# Antibody Fv contacts on a Mesorhizobium DUF3601 protein

The binder covers a surface of helices, strands and loops, where hydrophobic patches lie beside acidic side chains and histidines. The target is a DUF3601 domain-containing protein from an unclassified Mesorhizobium, possibly a single domain of it. All structures and binding effects described here are computed, not measured.

Target sequence: MRIRNSGLKKVYDVYAIAVHTREDWVFKDRVIFYIAEEGQVGLSVEKLSEVEIIDNEIGQDFRFQFMRDGSGFMILSGHFTDTDHLARLMDLDHQTLIAFEAARAMHASRKKR

Starting Fv: VH: EVQLVESGGGLVQPGGSLRLSCAASGFDVEFYGMSWVRQAPGKGLEWVSVIATTGSIYYADSVKGRFTISRHNSKNTLYLQMNSLRAEDTAVYYCARGRYFYDVWGQGTTVTVSS VL: DIVMTQSPSFLSASVGDRVTITCRASQGIDDYLAWYQQKPGKAPKLLIYAASTLLSGVPSRFSGSGSGTEFTLTISSLQPEDFATYYCQQYYDATPVTFGQGTKLEIK

Predicted complex (target, then binder):
Amino acid sequence: MRIRNSGLKKVYDVYAIAVHTREDWVFKDRVIFYIAEEGQVGLSVEKLSEVEIIDNEIGQDFRFQFMRDGSGFMILSGHFTDTDHLARLMDLDHQTLIAFEAARAMHASRKKR
Amino acid sequence: EVQLVESGGGLVQPGGSLRLSCAASGFDVEFYGMSWVRQAPGKGLEWVSVIATTGSIYYADSVKGRFTISRHNSKNTLYLQMNSLRAEDTAVYYCARGRYFYDVWGQGTTVTVSS
Amino acid sequence: DIVMTQSPSFLSASVGDRVTITCRASQGIDDYLAWYQQKPGKAPKLLIYAASTLLSGVPSRFSGSGSGTEFTLTISSLQPEDFATYYCQQYYDATPVTFGQGTKLEIK
Repeated sequence: MRIRNSGLKKVYDVYAIAVHTREDWVFKDRVIFYIAEEGQVGLSVEKLSEVEIIDNEIGQDFRFQFMRDGSGFMILSGHFTDTDHLARLMDLDHQTLIAFEAARAMHASRKKR
Repeated sequence: EVQLVESGGGLVQPGGSLRLSCAASGFDVEFYGMSWVRQAPGKGLEWVSVIATTGSIYYADSVKGRFTISRHNSKNTLYLQMNSLRAEDTAVYYCARGRYFYDVWGQGTTVTVSS
Repeated sequence: DIVMTQSPSFLSASVGDRVTITCRASQGIDDYLAWYQQKPGKAPKLLIYAASTLLSGVPSRFSGSGSGTEFTLTISSLQPEDFATYYCQQYYDATPVTFGQGTKLEIK
């Protein structure tokens, strides 16, 4: 799955999707995309209202998981085993980050072949 | 663009209180570990506090029991409530994105604790 | 707490020089090390994390190396904008993370 940021017009691969389903959700956007931004460490977050979905296919390695607090659910790429794994990356846990960067670099190398 | 802007610093007497604010733009504080790091005049950097993405909170021993970190996700703002201030708390206080190391920093706000 | 010791504390150099700054940890920290640049009156700026990973947008003249207890930051050809104070930081033990005392790099 890939999205385009409306302001920057850059195309990003999506690594995770968060969907907030509680009625008391106070933010405008219920759908959040996790992407890798050049120049930033780990993952960045994009909101549905600020992007265009340009590739709506979700890979077979993606898995569904409910959020622990019951606020919604996540659709995680095969880079992540669960929502705690993604949370460690967002905190820049060292081993999690290095493994993620290595996996991304390997995919980029194969894509150029 | 990704930015952090601190405010709420000032001159305060020992034993006083201040609340620092850190407004984020270009990203949502909800999804990242967020930290306070301080720098005393002419000195190096000292970690003060962190709130992890999970909501877990940690403090430096020198501020534990006196300072409280919090965030307000709908305002996209991080706070540091500082109570029982001491002369050794005099520093520039930086808001930073990261739990372990810091990839985005604010410009800092100055806290001076003096009689 | 893990004590981070930088050497030298002060360094005078000319534009075009190769500069090396050393950081030593009081115990093994694997590659859990970051380098920051701070100009007077400004916030620190992240240069390197994981001892040797250069942040995107940082000039390639900056490099980091080391593991365990000894680390180096190298500037291969010093530029006028590189005169600043440099800090190393360990994050192996995060309660607390700790910084070196800094190395001030000045124009000769």

Binder residues carry HC (heavy chain) or LC (light chain), and unprefixed residues belong to the target. Numbering is sequential along each chain, not an antibody scheme. Each trial is compared with the baseline, the best design so far.

## The helical face around D91 and H94

In trial 1, HC T53I + LC Y49W is predicted to hurt binding. The isoleucine in CDR-H2 touches A87 and keeps the backbone hydrogen bond to D91, but gives up threonine's side-chain bond to D91 and its contact with M90. The framework tryptophan reaches I98 but loses tyrosine's hydrogen bond to E101. Either edit could be responsible.

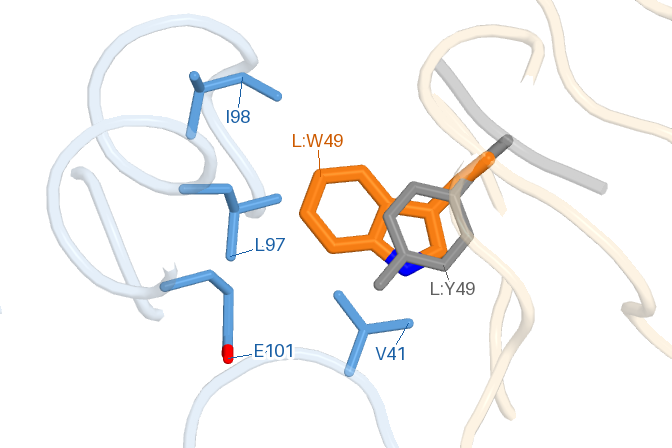
LC Y49W beside V41, L97, I98 and E101, with the old side chain gray, the new one orange and target residues blue. Dashes in these pictures mark polar contacts in a single prediction; only those that persist from model to model count as bonds in the text.

In trial 2, the binder bearing LC Y32S is predicted to engage the target far less tightly than the baseline does. The CDR-L1 tyrosine rests against H94, whereas serine hardly reaches it. This isolated edit suggests that covering the histidine matters.

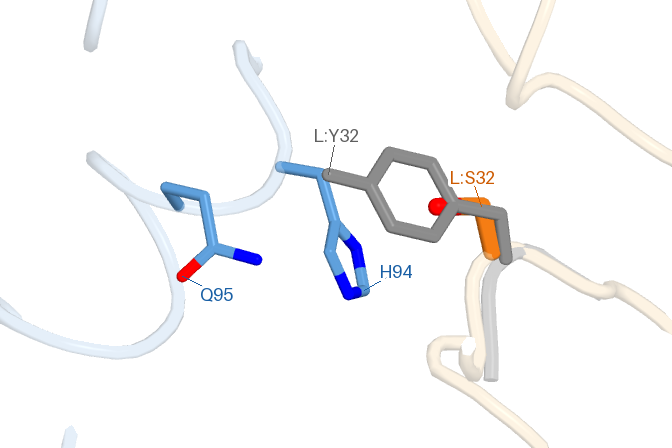
LC Y32S with target H94 and Q95.

In trial 3, modelled binding after LC A50T + LC L55Q deteriorates. In CDR-L2, threonine presses on H94 and I98, which alanine only grazes, while glutamine loses leucine's faint contact with G39 and V41. The hydrogen bond from HC R97 to Q40 also disappears, so the added packing may come at the expense of the surrounding fit.

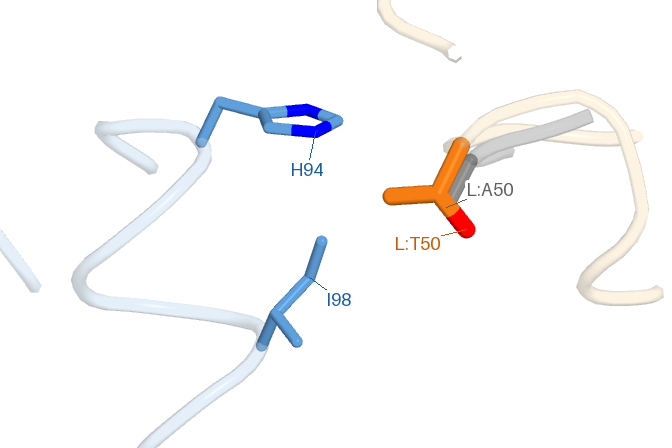
LC A50T with target H94 and I98.

In trial 4, HC G33S + LC Y32E + LC A50F greatly hurts predicted binding. No reliable bound arrangement emerges, leaving the new contacts unknown. The edits enlarge a CDR-H1 glycine whose backbone bonds to D91, remove the ring against H94 and add bulk near I98. Their effects cannot be separated.

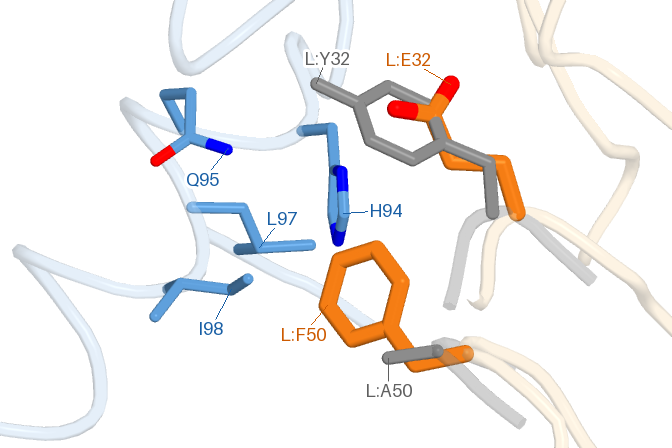
LC A50F + LC Y32E with target H94, Q95, L97 and I98.

## The strands and the L92 patch

In trial 5, the binder bearing HC F31Y is expected to engage the target more tightly than the baseline does. The CDR-H1 ring still lies against I32 and V45, and its new hydroxyl bonds to H20. The gain probably comes from adding a polar contact while preserving hydrophobic packing. This design becomes the baseline.

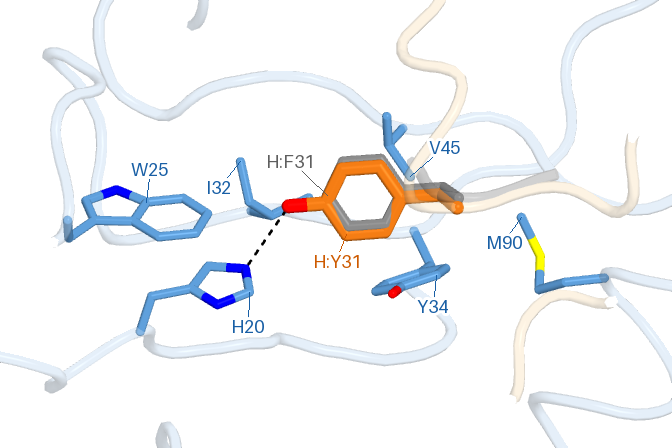
HC F31Y among target H20, I32, Y34 and V45.

In trial 6, predicted binding after HC Y32N remains comparable. Asparagine loses tyrosine's hydrogen bond to the L43 backbone and most of its contact with M90. New packing of HC Y31 against Y34 and HC R97 against Q40 may compensate. The edit is not retained.

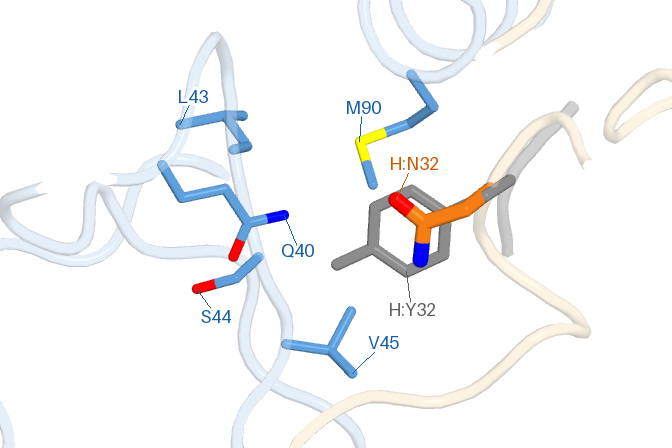
HC Y32N near target Q40, L43, V45 and M90.

In trial 7, HC F101M hurts computed binding. Methionine in CDR-H3 still meets L92 and L97 but not V41, and LC Y49 loses its hold on E101. Although HC Y32 gains a bond to the V45 backbone, the flexible methionine seems to fill this hydrophobic patch less well than phenylalanine.

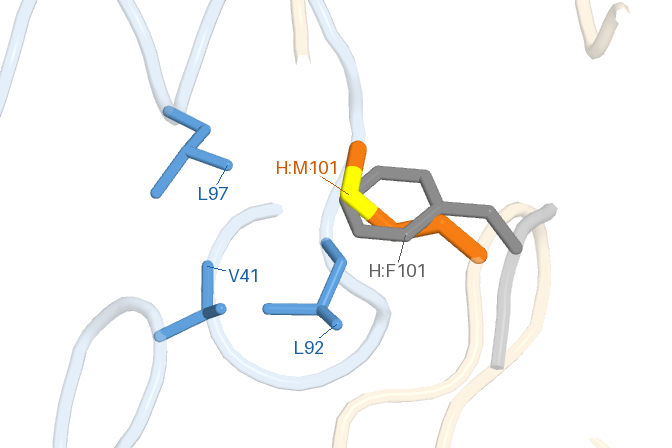
HC F101M with target V41, L92 and L97.

## D91 and the charged rim

In trial 8, the binder bearing HC G33L + HC T54R is predicted to engage the target far less tightly than the baseline does. Its placement is too uncertain to assign contacts. HC T54 has no stable target contact beforehand, whereas HC G33 bonds to D91 through its backbone. Crowding at the glycine is plausible, but the arginine could also contribute.

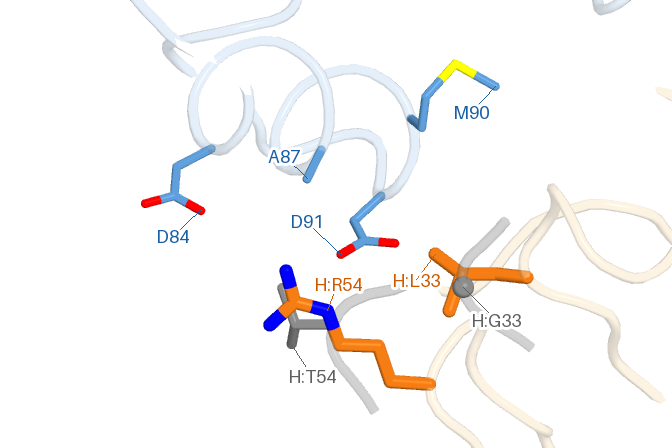
HC G33L + HC T54R near target D84, A87, M90 and D91.

In trial 9, modelled binding after HC R99L deteriorates. Leucine in CDR-H3 still touches D91 but cannot form arginine's salt bridge, and HC Y100 also loses contact with D91. The aspartate appears to favor a positive partner over a purely hydrophobic one.

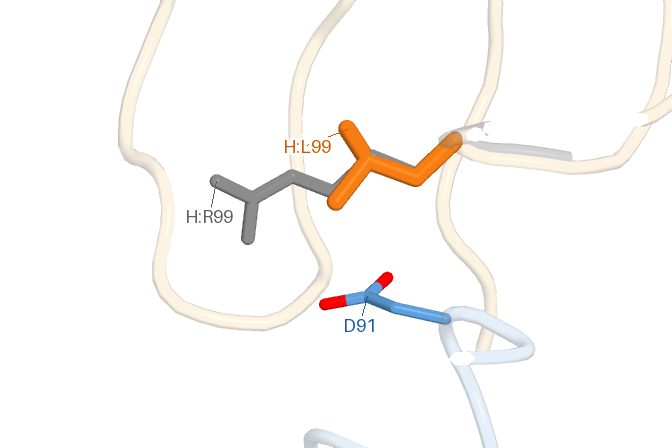
HC R99L with target D91.

In trial 10, HC D28E + HC D103F + LC T53R is predicted to help binding. The longer glutamate in CDR-H1 keeps the salt bridge to K47 and now lies against that lysine. Phenylalanine in CDR-H3 extends the contact with V41 to Q40. In CDR-L2, arginine replaces a threonine with no lasting contact, resting on I98 and forming a salt bridge with E101. Each could contribute, and all three enter the baseline.

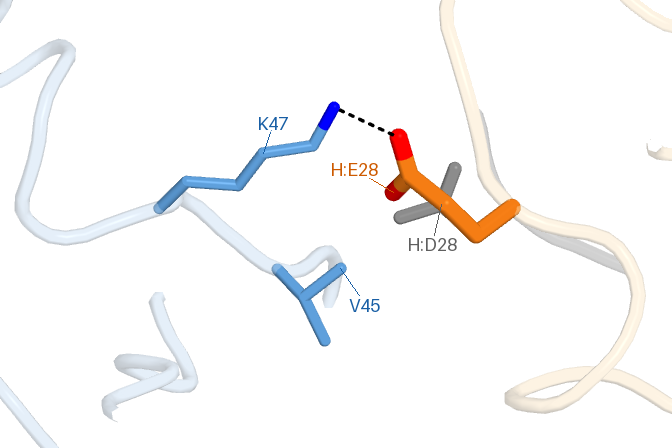
HC D28E with target V45 and K47.

## From the central loop to H94 and F27

In trial 11, the binder bearing HC G33H + HC Y100H is expected to engage the target far less tightly than the baseline does. The complex cannot be modelled with confidence. The edits replace both the glycine beside D91 and the CDR-H3 tyrosine spanning D91, L92 and D93. Lack of room at the glycine would fit trials 4 and 8, although none of these trials isolates it.

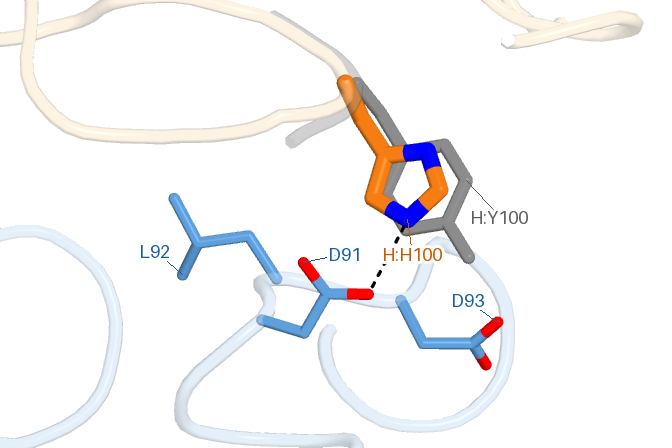
HC Y100H with target D91, L92 and D93.

In trial 12, predicted binding after LC Y32K deteriorates. Lysine maintains contact with H94, but LC Y91 loses its hydrogen bond to that histidine. Together with trial 2, this suggests that a long side chain only partly substitutes for the aromatic ring.

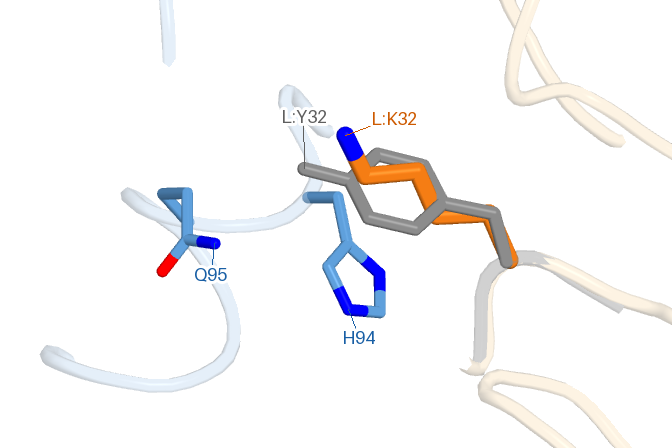
LC Y32K with target H94 and Q95.

In trial 13, HC T53K + HC Y100N + LC D31S greatly hurts computed binding. Lysine touches A87 and M90 and keeps the backbone bond to D91, but forms no salt bridge. Asparagine trades tyrosine's broad packing for hydrogen bonds to the D91 and L92 backbone. The CDR-L1 serine still bonds to H94, though without aspartate's charge. Losing the ring is a plausible cause, but an unproven one.

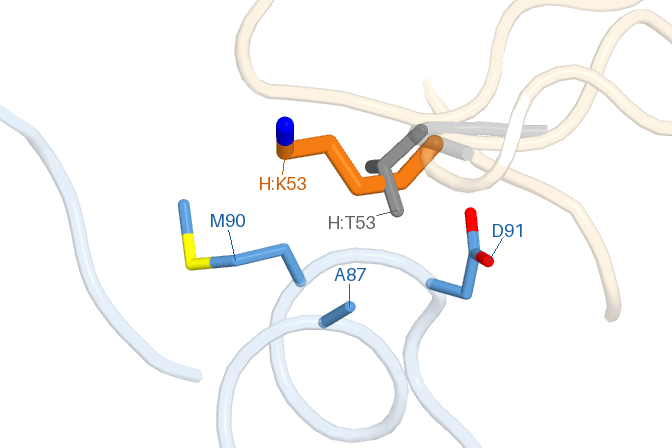
HC T53K with target A87, M90 and D91.

In trial 14, the binder bearing HC F101Y + LC D31E is predicted to engage the target far less tightly than the baseline does. Tyrosine keeps L92 but loses L97. Glutamate bonds to H94 and leans against it, while LC Y91 loses its bond to H94 and LC Y49 its packing against E101. A hydroxyl may suit the leucine patch poorly, or the longer acid may disturb the arrangement around H94.

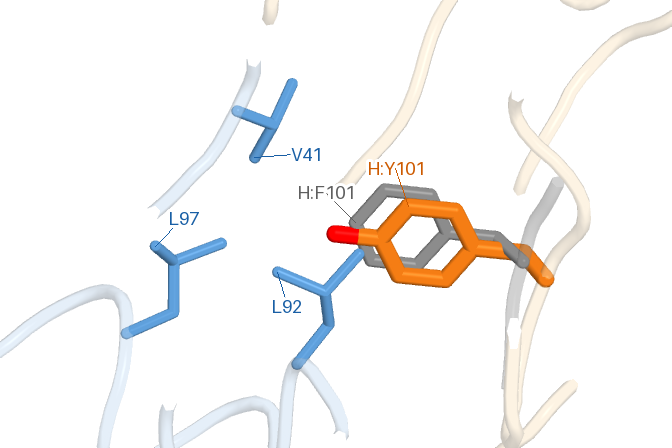
HC F101Y with target V41, L92 and L97.

In trial 15, modelled binding after HC E30Q + HC T53Y improves. Neutral glutamine in CDR-H1 settles against F27, which glutamate only brushes. Tyrosine covers A87 and M90, keeps the backbone bond to D91 and reaches Y34 with a new hydrogen bond, which neither isoleucine nor lysine makes here. These gains apparently outweigh losing the D91 bonds from threonine's side chain and HC G33, and the contact of HC Y32 with M90. Both edits are retained, with their shares unresolved.

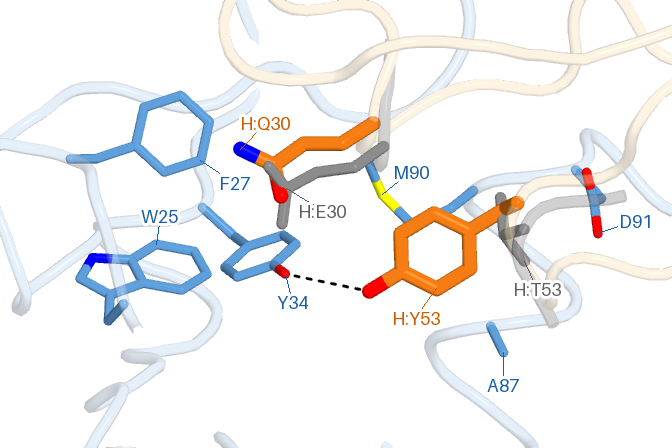
HC T53Y + HC E30Q with target F27, Y34, A87, M90 and D91.

## The complete interface

The design from trial 15 is the best overall, with a confidently modelled interface and far stronger predicted binding than the start. It carries HC D28E + HC E30Q + HC F31Y + HC T53Y + HC D103F + LC T53R.

Final Fv: VH: EVQLVESGGGLVQPGGSLRLSCAASGFEVQYYGMSWVRQAPGKGLEWVSVIAYTGSIYYADSVKGRFTISRHNSKNTLYLQMNSLRAEDTAVYYCARGRYFYFVWGQGTTVTVSS VL: DIVMTQSPSFLSASVGDRVTITCRASQGIDDYLAWYQQKPGKAPKLLIYAASRLLSGVPSRFSGSGSGTEFTLTISSLQPEDFATYYCQQYYDATPVTFGQGTKLEIK

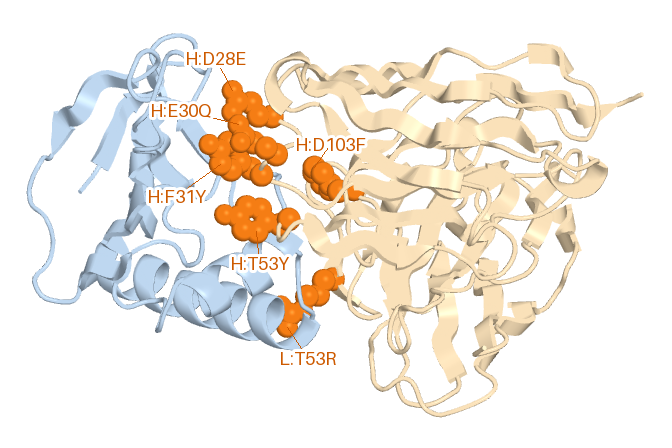
The final complex, with the target pale blue, the binder pale orange and side chains that differ from the start shown as orange spheres.

The predictions favor a binder anchored around D91, H94 and the L92–L97 patch. Single edits support a positive HC R99 against D91, an aromatic LC Y32 against H94, the hydrophobic ring of HC F101 on the leucines, and HC Y31, which covers I32 and V45 while bonding to H20.

Combined edits give less direct support for HC E28 facing K47, LC R53 facing E101, HC Q30 beside F27, HC F103 over Q40 and V41, and HC Y53 reaching Y34. HC Y32 tolerates asparagine.

The predictions argue against removing the charge at HC R99 or the rings at LC Y32 and HC F101. More tentatively, they disfavor enlarging HC G33 or LC A50, replacing HC Y100, adding a hydroxyl at HC F101, and disturbing the hydrogen bonds from LC Y91 to H94 and LC Y49 to E101.